# Nanobody mutations against a Bergeyella zoohelcum immunity protein

The target is an immunity protein 40 domain-containing protein from Bergeyella zoohelcum, possibly a single domain of it.

Target sequence: MKRIEQLKDIKSISLVNYGVNNIAFNIQDIKKVLNILKRLNIAVKGGDIWIMRNGELHLTYDNWFCDQLENEMYLMYVERSIEKTQTYIDNYPLDDHAYVEIVI

Starting nanobody (each chain is numbered sequentially): QVQLQESGGGLVQPGGSLRLSCAASGSPFIFDLMGWYRQAPGKQREQVATILTNGVAGYADSVKGRFTISRDNAKNTVYLQMNSLKPEDTAVYYCNALLDSFYQPDTQSWGQGTQVTVSS

Co-folded model of the target and the binder:
Amino acid sequence: MKRIEQLKDIKSISLVNYGVNNIAFNIQDIKKVLNILKRLNIAVKGGDIWIMRNGELHLTYDNWFCDQLENEMYLMYVERSIEKTQTYIDNYPLDDHAYVEIVI
Amino acid sequence: QVQLQESGGGLVQPGGSLRLSCAASGSPFIFDLMGWYRQAPGKQREQVATILTNGVAGYADSVKGRFTISRDNAKNTVYLQMNSLKPEDTAVYYCNALLDSFYQPDTQSWGQGTQVTVSS
Repeated sequence: MKRIEQLKDIKSISLVNYGVNNIAFNIQDIKKVLNILKRLNIAVKGGDIWIMRNGELHLTYDNWFCDQLENEMYLMYVERSIEKTQTYIDNYPLDDHAYVEIVI
Repeated sequence: QVQLQESGGGLVQPGGSLRLSCAASGSPFIFDLMGWYRQAPGKQREQVATILTNGVAGYADSVKGRFTISRDNAKNTVYLQMNSLKPEDTAVYYCNALLDSFYQPDTQSWGQGTQVTVSS
């Protein structure tokens, strides 16, 4: 996630201070992130939800994953994984303090 | 128990058409992904065409422009219209359906297969 130039204009928070080599986006920005990943043909393997409280992020242990099926065409895996991610996020309770870590 | 029943296979001359159908029973849920795989003798099973609940479809390069996948979500049924058939399309065609679960590993169901033979 951290080395994708097309995401540079979407505000993110580094998770390095929490022991994770990744970044998180506010949940309200995830549709934009997913649209960019789809255009780049980058599948989403899964993700984790974090909650911002008192200036710090806390892992909620709410997560999802989407593994590629045996002999699945990669471009269909991209589409399926993006759709599964969007479904998970759409069903997540609305919270302006929720941040989403995407694993690719 | 999910059961997938294929129909529509058979023998056809090159250039001909067939329409495969696969009806799912035993599930109260609409499958997130439905599709068709095929396996020719001595070859690995390959994905031919798949379709998501929202209608987004994908095709193997070898069938693009000749095959069309569609689905009827109310009937939990997937269709494969196969036009301009070639001898290399000869294979057993398997219906596949996937439920993406957030609580359990993804569950795939497979049909028994239907033979498609394209021969002069």

All structures and binding effects here are computed predictions, not experimental measurements.

## CDR2 and CDR3

What happens when the starting nanobody takes Leu52 to Tyr, Val56 to Glu, Gly58 to Asp and Leu98 to Trp?

Prediction: The design scores far below the start, which remains the incumbent, the best design so far. No reliable binding pose emerges. Binder Leu52 and Val56 lay against target Glu79, and both leucines against target Arg80. Bulkier rings may crowd this surface and new acids may repel Glu79, but the effects cannot be separated.

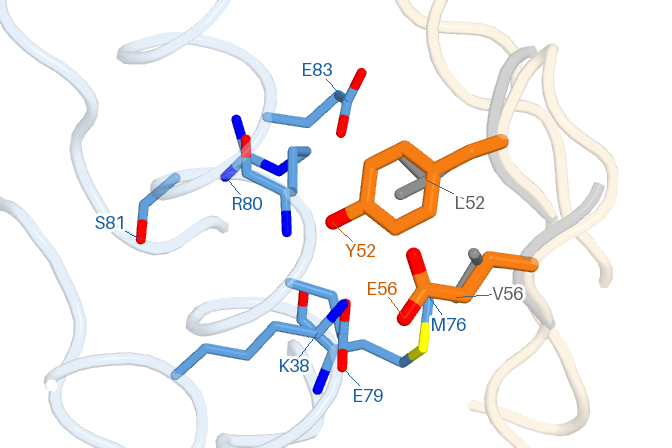
Leu52 to Tyr and Val56 to Glu, overlaid on the starting pose near target Glu79 and Arg80, with old side chains gray, new ones orange and target residues blue. Here and below, any dashes link polar atoms that lie close in one sampled model; the description keeps to bonds found in a majority of the models.

How do Asn54 to Ser, Asp100 to Leu, Gln104 to Gly and Gln108 to Glu fare together?

Prediction: Computed binding goes down sharply, and the model cannot place the nanobody with confidence. The mutations remove binder Asp100's salt bridge to target Arg80 and put a charge where Gln108 rested on target Leu69. Either could matter; positions 54 and 104 had little or no contact.

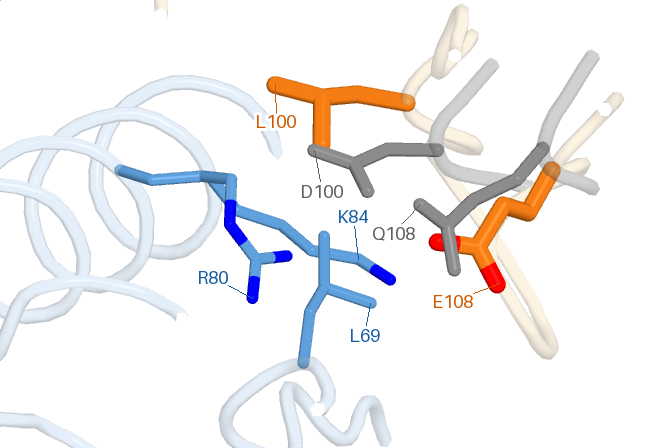
Asp100 to Leu and Gln108 to Glu, with target Leu69, Arg80 and Lys84.

What about Asn54 to Ser, Val56 to Ile, Asp100 to Phe and Gln104 to Gly?

Prediction: Predicted affinity increases greatly, and this design becomes the incumbent. Binder Phe100 trades the salt bridge for packing against target Arg80, Glu83 and Lys84, whose carbon stems can support a ring. Ile56 keeps valine's contact with target Glu79, while Ser54 and Gly104 contribute little directly. Phe100 is a plausible cause, though not isolated here.

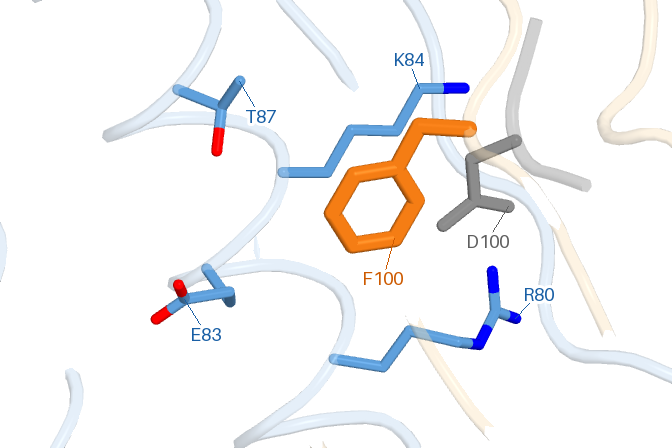
Asp100 to Phe, with target Arg80, Glu83, Lys84 and Thr87.

What does Leu52 to Asp do alone?

Prediction: It is predicted to weaken binding greatly, leaving no dependable pose. In CDR2, the leucine nestled against target Met76, Glu79 and Arg80. Aspartate probably loses that nonpolar packing while bringing a negative charge near Glu79.

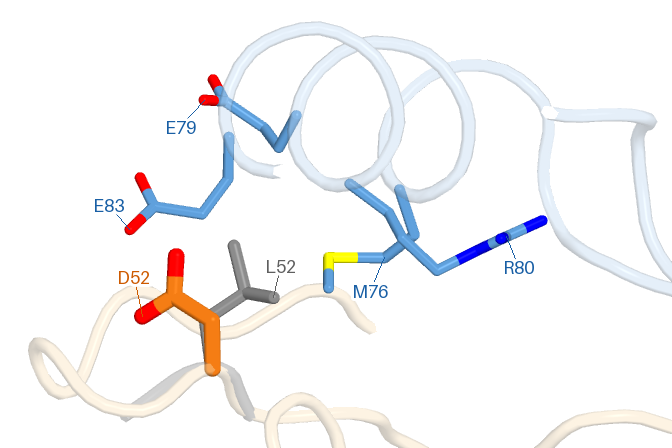
Leu52 to Asp, overlaid on the incumbent's pose with target Met76, Glu79, Arg80 and Glu83.

How does a design with Thr53 to Ser, Leu98 to Val, Tyr103 to Lys and Pro105 to Gly compare?

Prediction: It scores below the incumbent. Binder Leu98 reached target Leu69 and Arg80, whereas the shorter valine only grazes Leu69. Lys103 gains a hydrogen bond to the backbone of target Tyr61, and Ser53 and Gly105 make only faint contact. Lost packing may outweigh the new bonding.

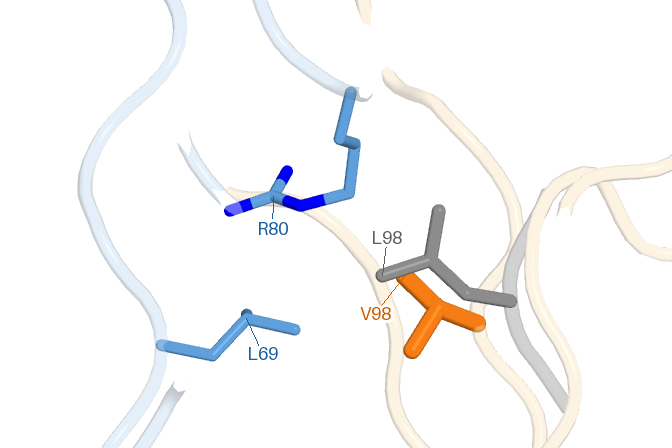
Leu98 to Val, with target Leu69 and Arg80.

## CDR1 and CDR2

What is the effect of Leu33 to Glu?

Prediction: Computed binding goes up, making this the incumbent. The CDR1 leucine only brushed target Met76 and Arg80. Glutamate forms a salt bridge with Arg80, and binder Ser54 gains a hydrogen bond to target Glu83. These gains apparently outweigh having the like charge of target Glu72 nearby.

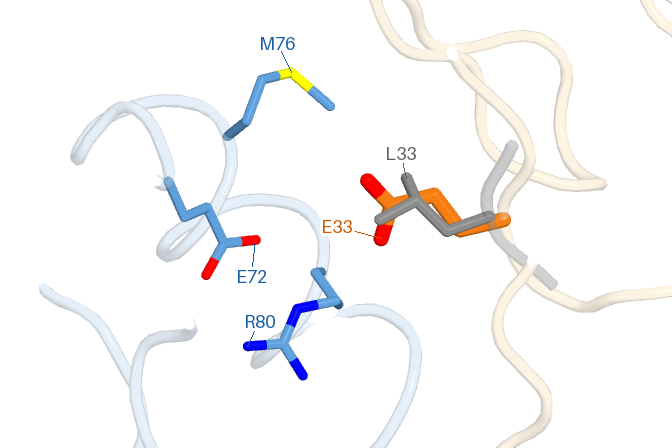
Leu33 to Glu, with target Glu72, Met76 and Arg80.

And Ser54 to Tyr?

Prediction: Predicted affinity decreases. The serine hydrogen-bonded to target Glu83, with backbone bonding as well, but tyrosine scarcely reaches that residue. Binder Leu52 also loses its packing on target Arg80. A small polar side chain seems to fit better here.

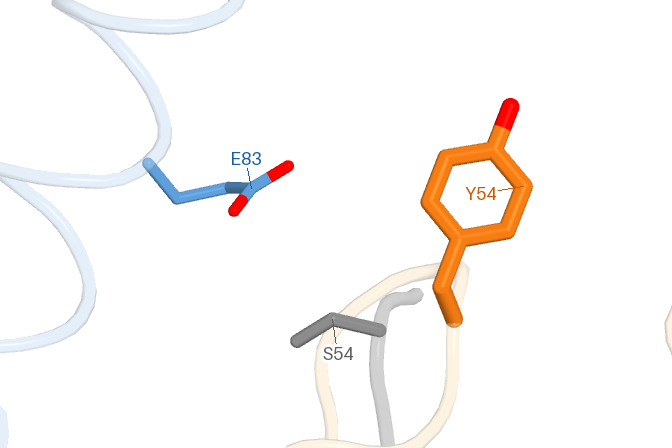
Ser54 to Tyr, with target Glu83.

## Contacts across the three loops

What follows from Asp32 to Lys, Thr53 to Asn, Asp106 to Trp and Gln108 to Trp?

Prediction: The design scores far below the incumbent and has no trustworthy pose. Binder Asp106 formed salt bridges with target Arg80 and Lys84, which tryptophan cannot replace. That loss is a likely contributor, although Gln108's contact with target Leu69 is also at stake. Positions 32 and 53 only skimmed target Glu83.

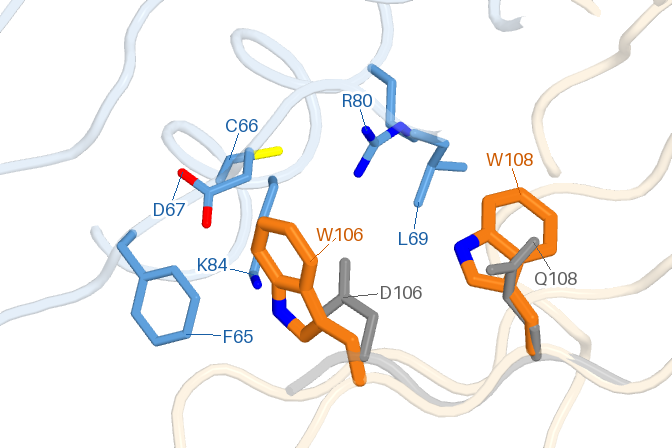
Asp106 to Trp and Gln108 to Trp, overlaid on the incumbent's pose with target Phe65, Leu69, Arg80 and Lys84.

Where does Thr50 to Asn leave the design?

Prediction: Computed binding is essentially unchanged, and the incumbent keeps Thr50. Both small polar residues rest against target Met76, which may explain the tolerance. The binder's framework Gln47 shifts its packing from target Met73 to Met76.

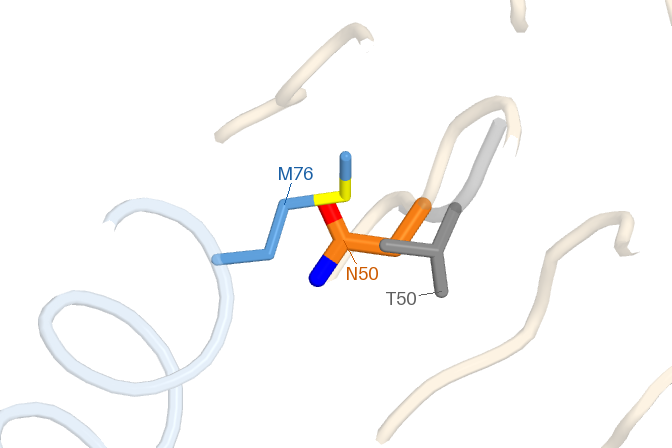
Thr50 to Asn, with target Met76.

What does Gln108 to Glu do by itself?

Prediction: Predicted affinity decreases steeply. Glutamine lay against target Leu69, and glutamate makes only marginal contact. Their shapes are similar, so charge is the likely problem beside a nonpolar residue in an acidic target loop that includes Glu70 and Glu72.

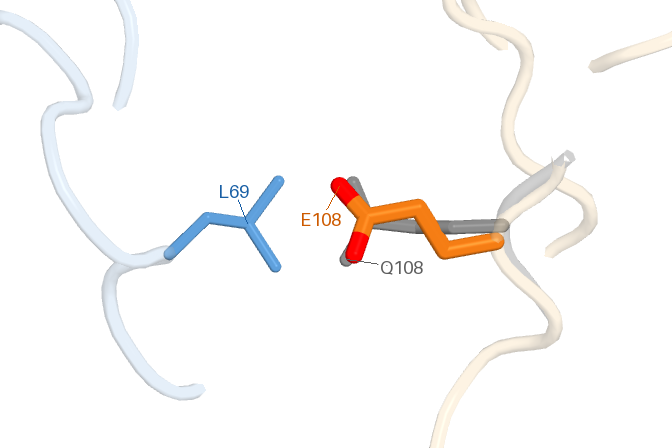
Gln108 to Glu, with target Leu69.

How do Thr53 to Ser, Ser101 to Asn, Pro105 to Gly and Thr107 to Ile perform together?

Prediction: The design scores above the incumbent and replaces it. Binder Asn101 keeps serine's backbone hydrogen bond to target Lys84. Ser53 and Gly105 still just brush target Glu83 and Phe65, respectively, and Ile107 has no lasting contact. Binder Phe100 even loses its packing on target Arg80, so the contacts do not explain the gain.

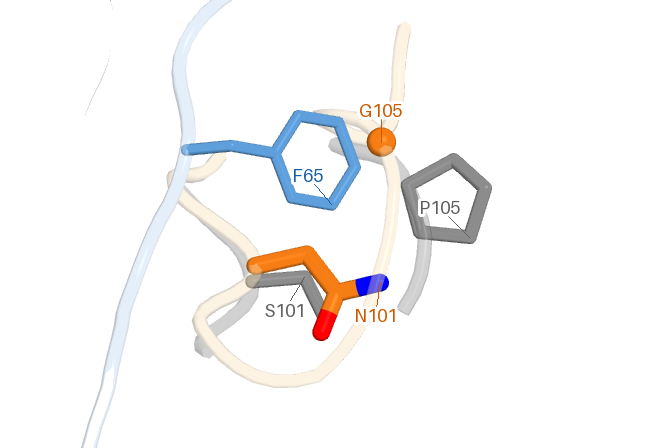
Ser101 to Asn and Pro105 to Gly, with target Phe65.

What comes of Leu52 to Phe, Tyr59 to Arg, Gly105 to Asp and Asp106 to Asn?

Prediction: The combination is predicted to weaken binding considerably. Neutral Asn106 keeps a hydrogen bond to target Lys84 but loses the salt bridges to it and Arg80. Phe52 gives up leucine's contact with target Met76, while positions 59 and 105 remain peripheral. Either loss could contribute.

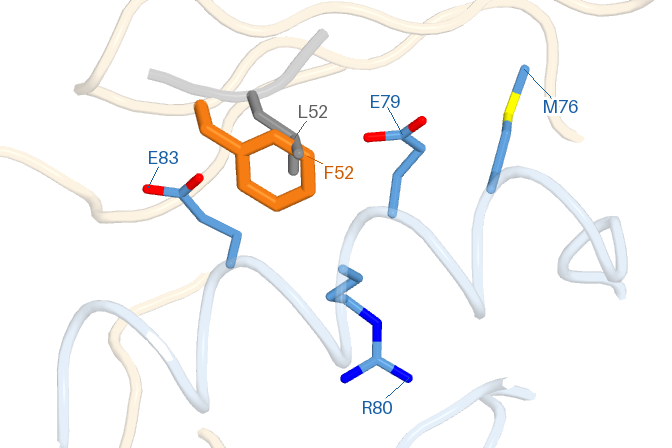
Leu52 to Phe, with target Met76, Glu79, Arg80 and Glu83.

## Around CDR3

How does Gln108 to Glu behave in the present incumbent?

Prediction: Computed binding again goes down sharply. This time glutamate retains the packing on target Leu69, while binder Phe100 exchanges target Thr87 for Arg80. Lost Leu69 contact therefore cannot explain both results, which points further toward the added charge.

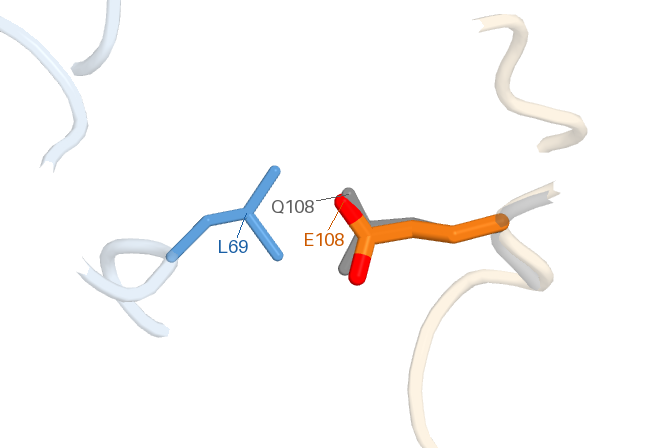
Gln108 to Glu, beside target Leu69.

What about Ser53 to Val, Ile56 to Asn, Ala57 to Lys and Asp106 to Ser?

Prediction: This design scores far below the incumbent, with no convincing pose. Serine cannot maintain Asp106's salt bridges to target Arg80 and Lys84, and asparagine replaces Ile56's nonpolar surface against target Glu79. Both may matter more than positions 53 and 57, which hardly met the target.

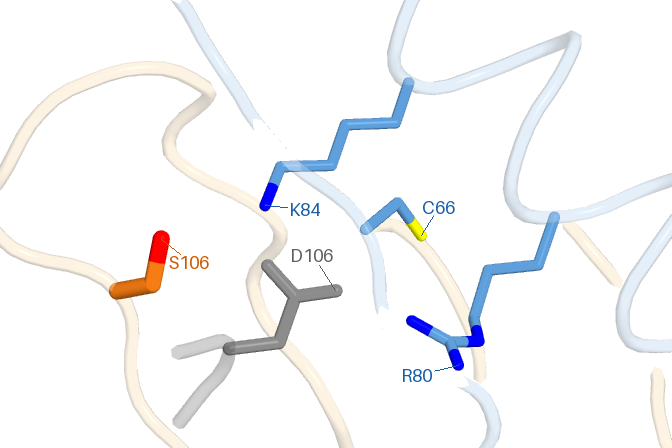
Asp106 to Ser, overlaid on the incumbent's pose with target Cys66, Arg80 and Lys84.

What happens with Phe100 to Asp, a return to the starting residue?

Prediction: Predicted affinity decreases greatly. Aspartate restores the salt bridge with target Arg80 and still touches Lys84, but loses the ring's packing on Glu83 and Thr87. New contacts from binder Phe102 and Tyr103 do not compensate. This single mutation shows that the model prefers Phe here, probably for its broad coverage of the target helix.

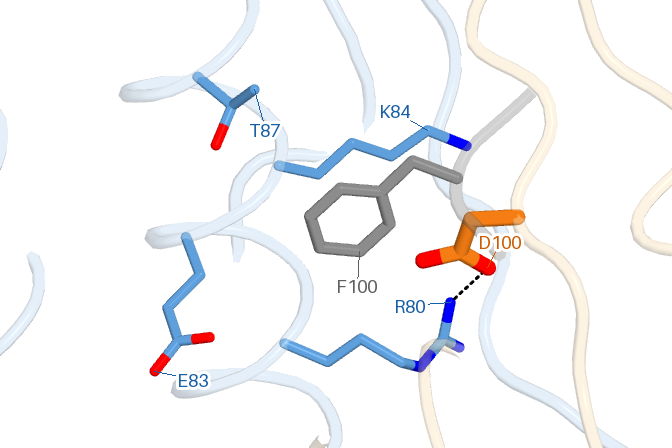
Phe100 to Asp, with target Arg80, Glu83, Lys84 and Thr87.

And Asp106 to Tyr alone?

Prediction: Computed binding goes down a long way, and the pose becomes uncertain. Tyrosine adds bulk and removes the charge that paired with target Arg80 and Lys84. Together with the designs carrying Trp, Asn or Ser here, this suggests that the negative charge matters.

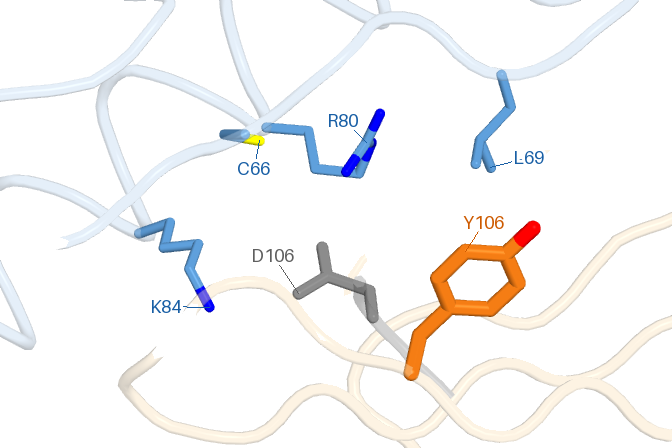
Asp106 to Tyr, with target Cys66, Leu69, Arg80 and Lys84.

What does Tyr103 to Lys do on its own?

Prediction: It is predicted to strengthen binding and is carried forward. Neither residue holds a steady target contact, so the contacts offer no explanation. Lys103, Ser53 and Gly105 have now all appeared in improved designs, making Leu98 to Val the likeliest liability in their earlier combination.

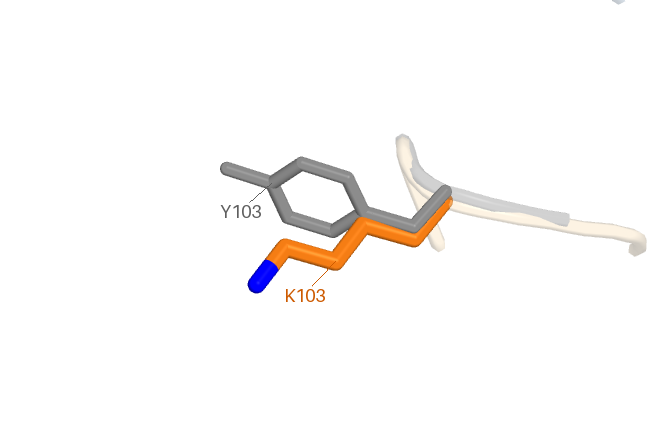
Tyr103 to Lys, with no target residue close enough to draw.

## The whole interface

This last incumbent is the best design overall, scoring far above the start with a confidently modelled interface.

Its sequence: QVQLQESGGGLVQPGGSLRLSCAASGSPFIFDEMGWYRQAPGKQREQVATILSSGIAGYADSVKGRFTISRDNAKNTVYLQMNSLKPEDTAVYYCNALLFNFKGGDIQSWGQGTQVTVSS

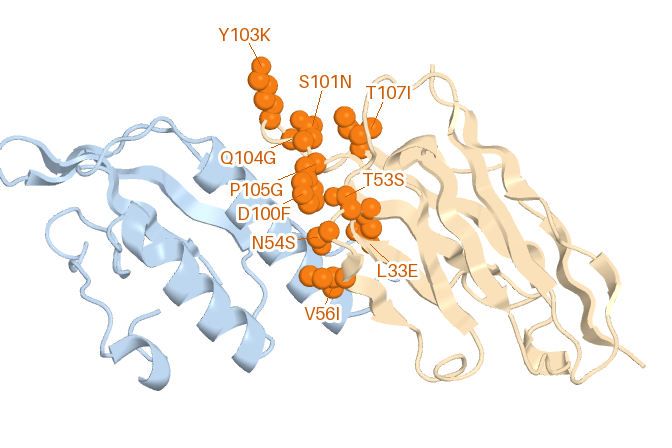
The whole final complex, with the target pale blue, the binder pale orange and side chains that differ from the start as orange spheres.

The predictions favor a binder that combines charge pairing with nonpolar packing along the target helix from Met76 to Tyr88. Acidic binder residues belong at 33, facing target Arg80, and at 106, bridging Arg80 and Lys84. Position 100 favors an aromatic ring over target Glu83, Lys84 and Thr87, alongside binder Phe102, which reaches Tyr88 and was never varied.

In the binder, leucine suits 52 and probably 98, isoleucine fits at 56, and a small hydrogen-bonding serine suits 54. Neutral Gln108 covers target Leu69, while framework Tyr37, Arg45 and Gln47, also untested, meet the target loop from Asn71 to Met73.

The predictions argue against acids at binder positions 52, 100 and 108, a bulky ring at 54, and any of the tested replacements for Asp106.